Client: A lysine just past the end of a strand stands out on my target, ringed by aspartates from my starting minibinder. The target is signal peptidase I from Mesomycoplasma conjunctivae.

Target sequence: MSPTLQDKQILLAQKNIGNIKRNDIVIFDFNNQVFIKRVVALPRDLVQIDAEGKIFINNLFFKQSNNSFFFNSSWVIPDKSFFALGDNLDQSLDSRQLGTFLLKTIRLKIER

Starting binder: MDLEELIEEAREIAEEIKDSNEDLALIIVRKDKASDDDGDGTRVHLIIFDPDNDEPEILRAPV

A model of the two together, with the target as the first chain:
């Protein structure tokens, strides 16, 4: 599913970005590229990846990660920012490598 | 349905959305065939139909 995208899939998206919530899927700009990722954390949230690769958002288990480079990592999300992950953690370029993204860069929010 | 038919269907829906006074856009996902066999750095093309724009926008997004 999202952001596990299927070829020739049609998605409906909102142009008028209101409040972004955890688990929203967004299209945003970074470094002259466009990304589509899931928002997993918002300002003041804590993201942790433990020694076994388990990802926690505010101490709640989110997903298992197998990339040991990020084991024992943590991030506290700054104001006006979000932390985003791809659904396929092993193949995704996301906040783990790039850090947080600015909320103002979001162009579209996927309408489920 | 082939891609050309999908684009025309999306264009028709986008026109209906414009008439409904909603701030919505349609996105067609097209996978990059050059990356189908390469599991590293899978990429997609997003064809974005914004009813307020005359032409669709084509963007390439890493997964």
């Amino acid at each position: 599913m999202s952001p596990t995208l299927q070829d020739k899939q049609i998605l409906l998206a909102q142009k008028n970005i209101g409040n972004i919530k955890r688990n929203d899927i967004v299209i945003f700009d970074f470094n002259n590229q466009v990304f589509i990722k899931r928002v997993v954390a918002l300002p003041r949230d804590l993201v942790q990846i433990d020694a076994e690769g388990k990802i926690f958002i505010n101490n709640l288990f989110f997903k298992q990660s197998n990339n040991s480079f990020f084991f024992n990592s943590s991030w506290v999300i700054p104001d006006k920012s979000f932390f985003a992950l791809g659904d396929n953690l092993d193949q995704s370029l996301d906040s783990r490598q790039l850090g947080t993204f600015l909320l103002k860069t979001i162009r579209l929010k996927i309408e489920r | 349905m082939d891609l050309e038919e999908l684009i025309e269907e999306a264009r028709e829906i986008a026109e209906e959305i414009k008439d409904s006074n909603e701030d919505l856009a349609l996105i067609i996902v097209r996978k990059d065939k050059a990356s189908d066999d390469d599991g590293d750095g899978t990429r997609v093309h997003l064809i974005i139909f914004d009813p307020d724009n005359d032409e669709p926008e084509i963007l390439r997004a890493p997964v």

Consultant: That is the target's Lys15. Every structure and outcome here is a prediction, untested by experiment. The binder's first strand pairs with the target's Lys8 to Lys15 stretch, while its third strand lies near the target's Val34 and Phe35.

Client: What does Ile17Val/Asp23Trp do to the binder?

Consultant: It is predicted to be neutral. Val17, like isoleucine, only grazes target Leu12. Trp23 gives up the aspartate's backbone hydrogen bond to target Lys15 and lies against target Leu12, Ala13, Gln14 and Glu111. The binder shifts and its Glu22 takes over that bond, perhaps compensating.

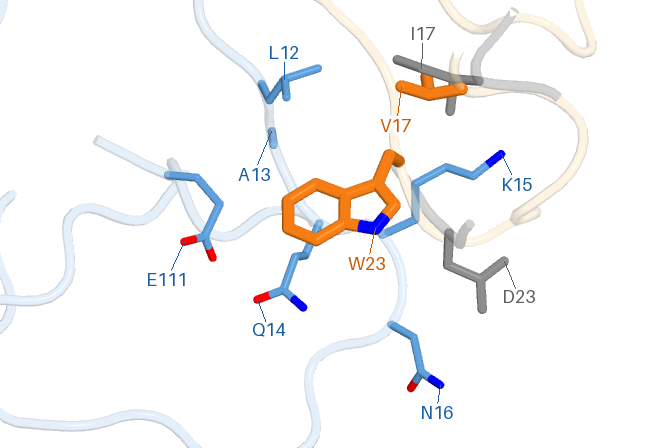
Ile17Val/Asp23Trp near target Leu12, Lys15 and Glu111, with old side chains gray, new ones orange and target residues blue. Here and below, any dashes link polar atoms that lie close in one sampled model; the text counts only contacts that most of the models share.

Client: And Leu6Ala/Ile27Val/Val63Gln?

Consultant: The modelled interaction stays about level. Ala6 keeps target Ile10 but loses Lys8. Val27 retains its backbone bond to target Leu11, trading target Ala13 and Leu108 for the target's own Ile27. Gln63 adds a backbone bond to target Leu93. Gains and losses may cancel.

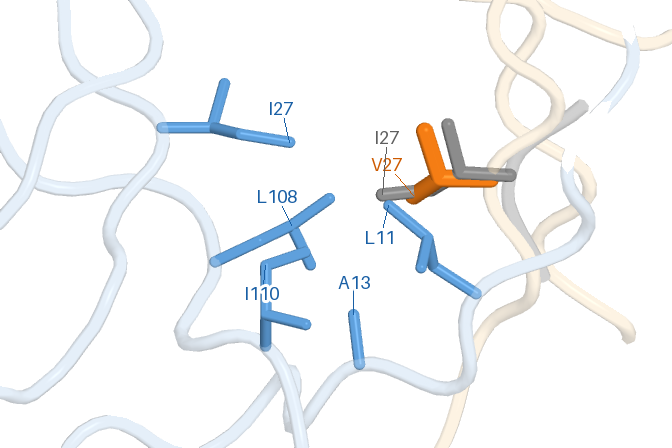
Binder Ile27Val among target Leu11, Ala13, Ile27 and Leu108.

Client: How about Val44Trp/Ala61Lys?

Consultant: The calculation is indifferent. Trp44 rests against target Met1 and Leu5, where valine hardly reached Leu5, and Lys61, like alanine, just brushes target Val34. The added bulk brings no evident benefit.

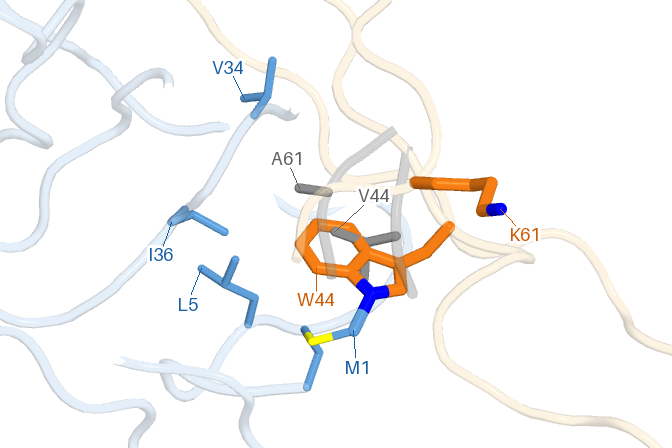
Val44Trp/Ala61Lys with target Met1, Leu5, Val34 and Ile36.

Client: What happens with Pro62His/Val63Leu?

Consultant: The modelled interaction gets much stronger, making this mutant the best design so far. Proline leaned on target Phe35. His62 keeps that contact, hydrogen-bonds to target Gln33 and forms backbone bonds with target Val34 and Ile36. Leu63 still bonds to target Lys37 and also reaches Leu5. Proline lacks a backbone NH, so replacing it plausibly lets the strands pair, though neither substitution is seen alone.

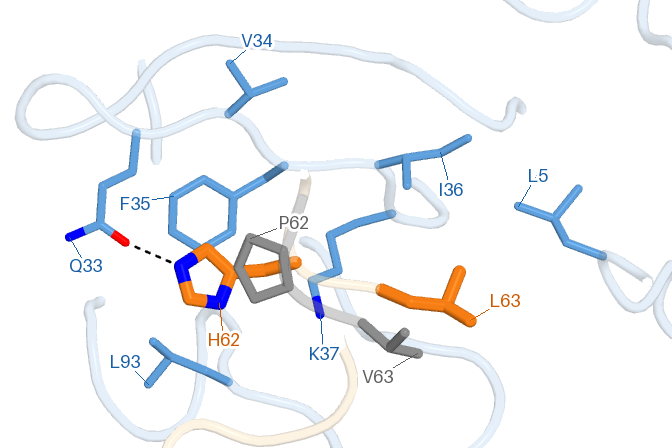
Pro62His/Val63Leu beside target Leu5 and Gln33 to Lys37.

Client: Building on that, Asp2Asn/Asp36Ile?

Consultant: No real change is predicted. Both positions lie in binder loops, without lasting target contact before or after.

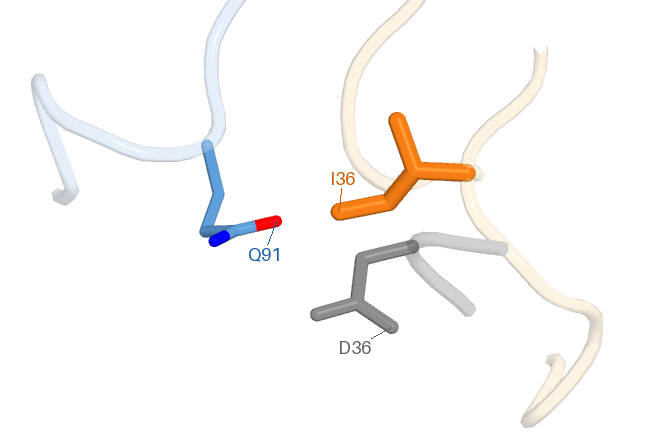
Asp36Ile with target Gln91.

Client: What about Ile17Arg/Ile27Lys/Val44Ala?

Consultant: That is predicted to impair binding severely. Arg17 still meets target Leu12, and Ala44 loses a marginal contact with target Ile36. In a shifted pose, Lys27 abandons target Ala13 and the backbone bond to Leu11 for target Lys8 and Ile10. A charge probably suits the original nonpolar spot poorly, but the other substitutions may contribute.

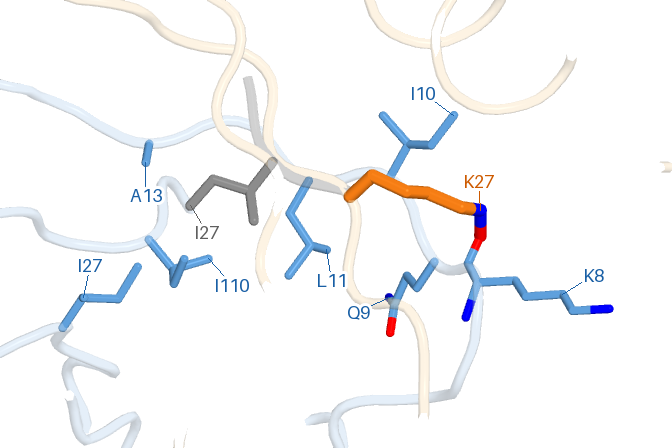
Binder Ile27Lys with target Lys8, Ile10, Leu11 and Ala13.

Client: And Val29Ile alone?

Consultant: It comes out neutral in the calculation. Ile29 preserves the backbone bonds to target Lys8 and Gln9 and the contact with Leu11. Its extra carbon reaches target Leu5, while a few contacts elsewhere lapse.

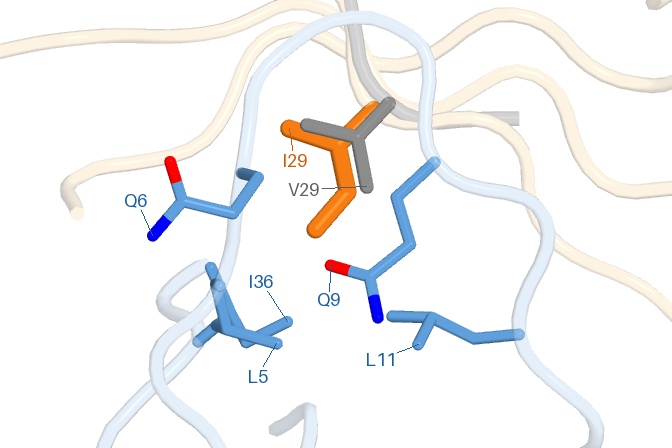
Val29Ile near target Leu5, Gln9 and Leu11.

Client: What does Ile27Asp do?

Consultant: The calculation disfavors it heavily. Asp27 loses the backbone bond to target Leu11 and scarcely meets Leu11, Ala13 or Leu108. Binder Asp23 also lets go of target Lys15. This single substitution suggests that a carboxylate, costly to strip of water, disrupts strand pairing at this nonpolar patch.

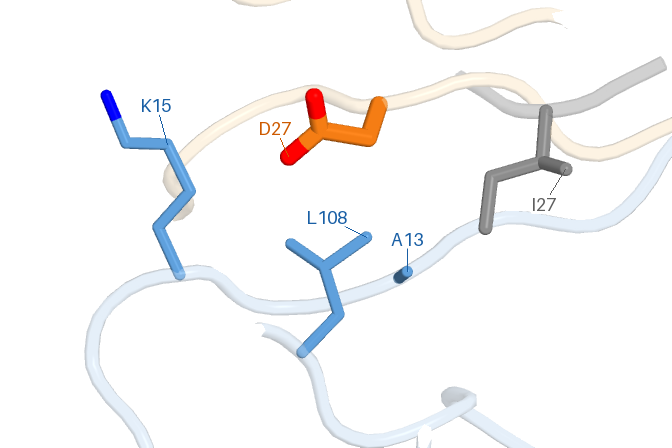
Ile27Asp with target Ala13, Lys15 and Leu108, the old binder laid onto the new pose.

Client: How does Ala25Leu/Leu26Phe/Leu46Val fare?

Consultant: The modelled interaction gets far weaker. Leu25 adds target Leu108, Phe26 stays on target Leu12, and Val46 moves from target Ile27 to Ile36. Binder Asp23 loses its salt bridge to target Lys15. Larger side chains may crowd the paired strands, but no one substitution can be blamed.

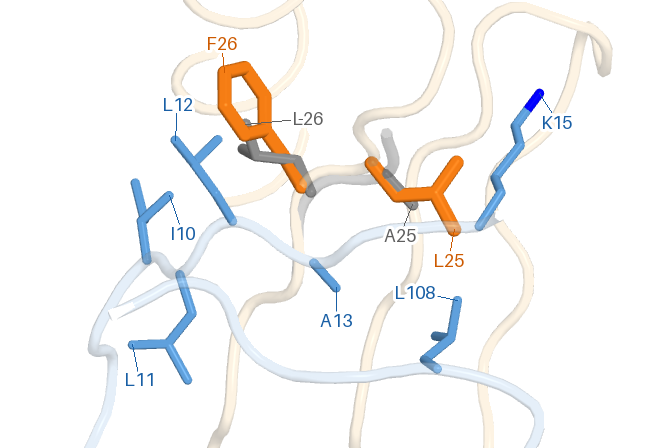
Ala25Leu/Leu26Phe near target Leu12, Ala13, Lys15 and Leu108.

Client: And Leu6Ile/Ala25Gly?

Consultant: It is predicted to be deleterious. Ile6 covers target Lys8 and Ile10 as leucine did. Gly25 keeps the backbone bond to target Ala13 but has no methyl to lay against Lys15, and binder Asp23's salt bridge breaks. Glycine's flexibility may also loosen the strand.

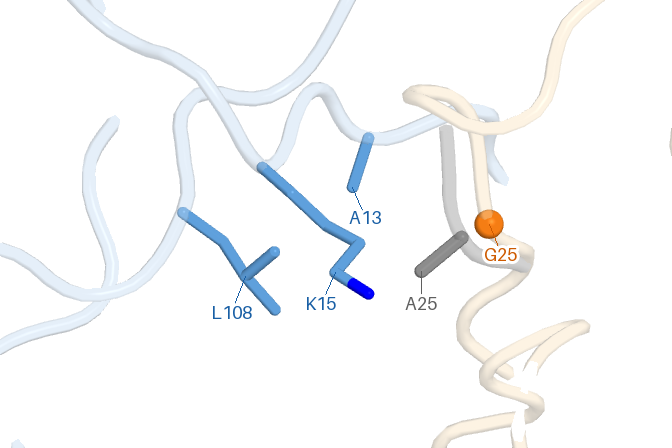
Ala25Gly with target Ala13, Lys15 and Leu108.

Client: What about Ile27Phe/Thr42Ser/His62Phe?

Consultant: This mutant is disfavored by the calculation. Phe27 touches more of the target, including Ile27 and Ile110. Ser42 bonds to target Gln91's backbone through its side chain instead of its main chain. Phe62 keeps the strand pairing but cannot donate histidine's hydrogen bond to target Gln33. Lost polar bonds or crowding could be responsible.

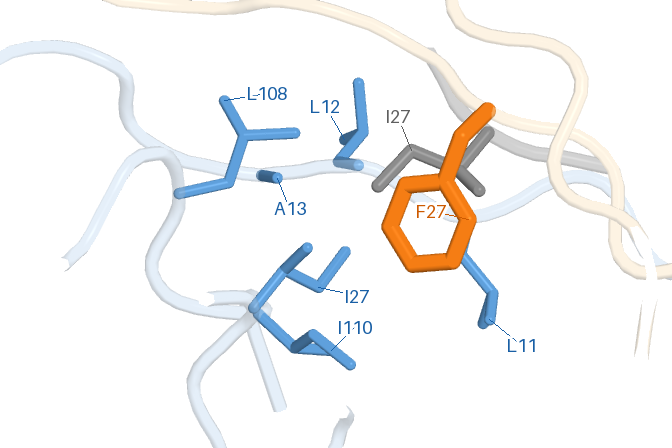
Binder Ile27Phe among target Leu11, Ala13, Ile27 and Ile110.

Client: And Glu22Leu?

Consultant: It is predicted to improve binding, and is carried forward. Neither side chain at this loop position stays in touch with the target. Neighboring Asp23 gains a hydrogen bond to target Asn16, but other contacts fade, so the interface offers no clear explanation.

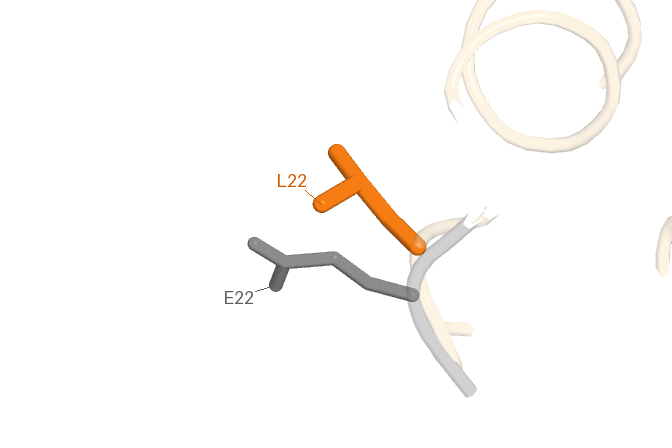
Glu22Leu, with no target residue close enough to draw.

Client: What does Val29Ile/Arg30Asp do on top of that?

Consultant: The modelled interaction gets stronger, and both substitutions join the best design so far. Ile29 keeps target Leu5 and Leu11 but drops the backbone bond to Gln9. Arg30 only skimmed target Asp7, whereas Asp30 forms a salt bridge with target Lys8, despite Asp7's like charge nearby. Since Val29Ile was neutral earlier, the charge reversal is the likelier cause.

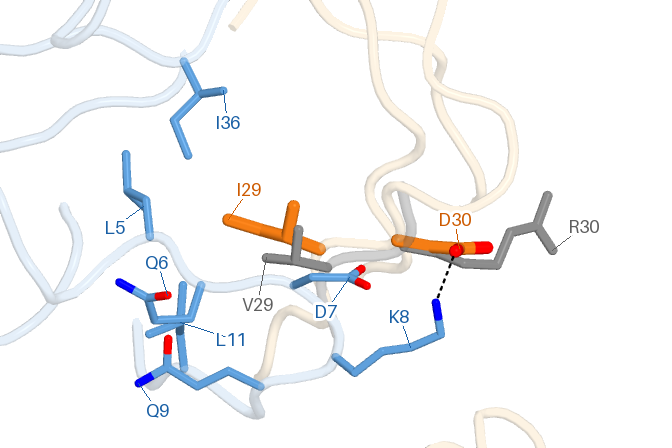
Val29Ile/Arg30Asp near target Leu5, Asp7, Lys8 and Leu11.

Client: How about Ile28Lys/Asp40Ala?

Consultant: A large loss of binding is predicted. Lys28 keeps target Ile10 but brings positive charge against target Lys8, whose salt bridge with binder Asp32 disappears. Ala40 largely loses the aspartate's contact with target Leu93. Repulsion is plausible, though either substitution could matter.

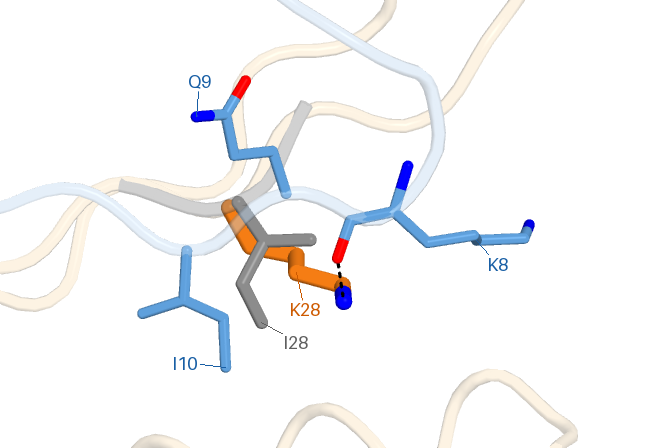
Ile28Lys beside target Lys8, Gln9 and Ile10.

Client: And Asp2Ser/Ile28Val/Asp50Tyr?

Consultant: The modelled interaction weakens. Ser2 remains away from the target, and Val28 retreats from target Ile10. Tyr50 still lies against target Lys15 but, being uncharged, forfeits the salt bridge, which I suspect is the main cost.

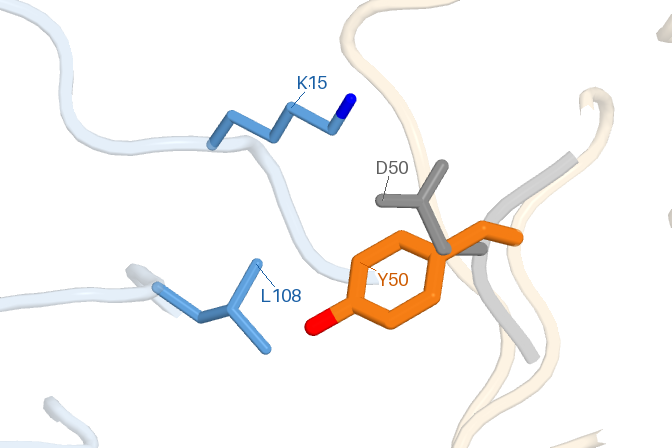
Asp50Tyr with target Lys15 and Leu108.

Client: What happens with Leu24Tyr/Ala25Phe/Lys31Asn?

Consultant: It is predicted to impair binding. Tyr24 extends beyond target Gln14 to Leu12 and Glu111, Phe25 adds target Leu108, and Asn31 holds target Asp7 as lysine did. The added contacts don't explain the decline, although every mutant replacing Ala25 has fared worse.

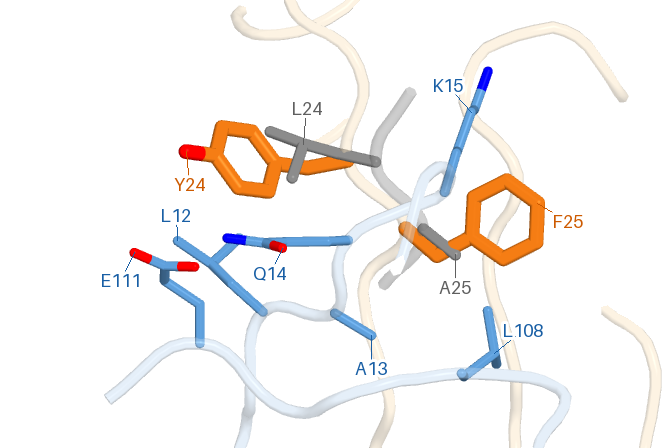
Leu24Tyr/Ala25Phe near target Gln14, Lys15, Leu108 and Glu111.

Client: And Leu26Val/Gly41Phe/Thr42Ala?

Consultant: The calculation favors it, so all three are kept. Val26 draws back from target Ile10 and Leu12. Phe41 settles against target Ser92 and Leu93, which glycine hardly reached, and Ala42 preserves the backbone bond to target Gln91. Binder Asp23 regains its salt bridge with target Lys15. Covering the leucine with a ring may help, but that effect isn't isolated.

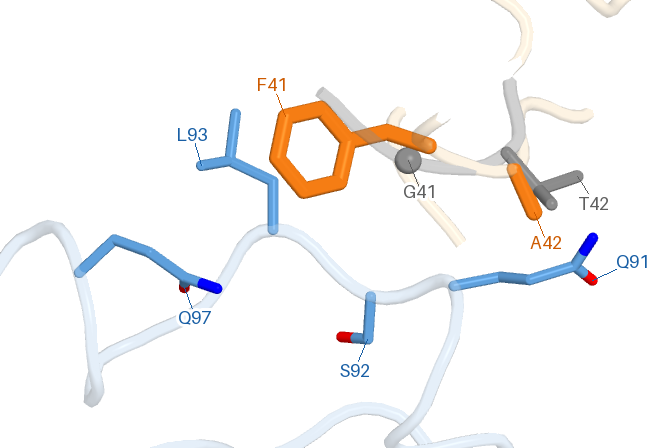
Gly41Phe/Thr42Ala beside target Gln91, Ser92, Leu93 and Gln97.

Client: What about Leu6Ala/Ile27Val/Ile28Val?

Consultant: The predicted effect is neutral. Ala6 again loses target Lys8 while keeping Ile10. Val27 holds its backbone bond to target Leu11 and exchanges target Ala13 for target Ile27. Position 28 stays at the fringe of target Gln9 and Ile10. Modest nonpolar trimming seems tolerated.

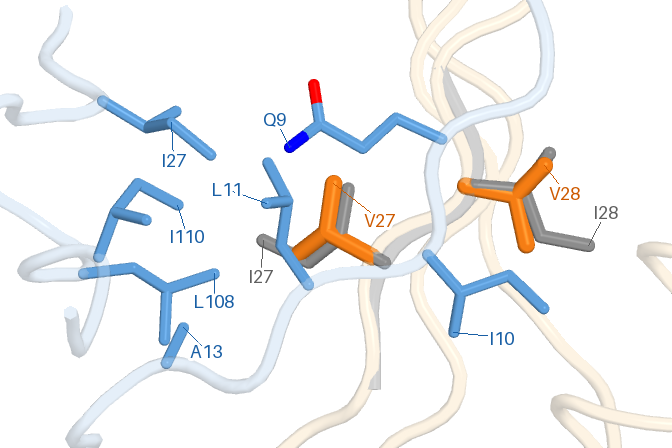
Binder Ile27Val/Ile28Val near target Ile10, Leu11, Ala13 and Ile27.

Client: Which design comes out best overall?

Consultant: The one carrying Glu22Leu/Leu26Val/Val29Ile/Arg30Asp/Gly41Phe/Thr42Ala/Pro62His/Val63Leu. It is predicted to bind far better than the start, with a confidently modelled interface.

Final binder: MDLEELIEEAREIAEEIKDSNLDLAVIIIDKDKASDDDGDFARVHLIIFDPDNDEPEILRAHL

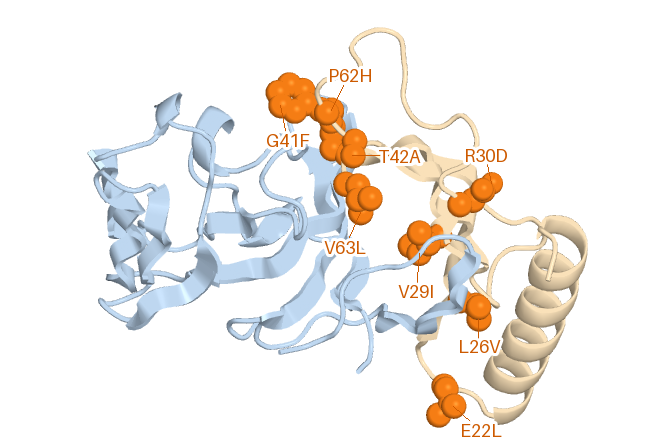
The final complex, target pale blue and binder pale orange, with side chains that differ from the start as orange spheres.

Client: So what does this target want from a binder?

Consultant: The predictions favor backbone pairing along two target strands. Binder positions 23, 25, 27 and 29 follow the target from Lys15 to Lys8, with alanine preferred at 25 and isoleucine or valine at 27 and 29. Binder position 62 pairs with target Val34 and Ile36, where histidine also bonds to Gln33; its arrival with Leu63 gives the largest predicted gain.

Around that core, the models favor acidic side chains facing the target's lysines: binder Asp23, Asp50 and Asp52 at Lys15, and Asp30 and Asp32 at Lys8. Binder Leu46, Ile48 and Leu59 supply nonpolar cover for target Ile27, Leu108 and Val34, and an aromatic ring at binder position 41 appears to suit target Leu93.

The clearest thing to avoid is charge at binder position 27. Mutants changing several residues also argue, less firmly, against proline at 62, lysine at 28, glycine or bulk at 25, and losing the acid at 50. Touching more of the target does not by itself improve predicted binding.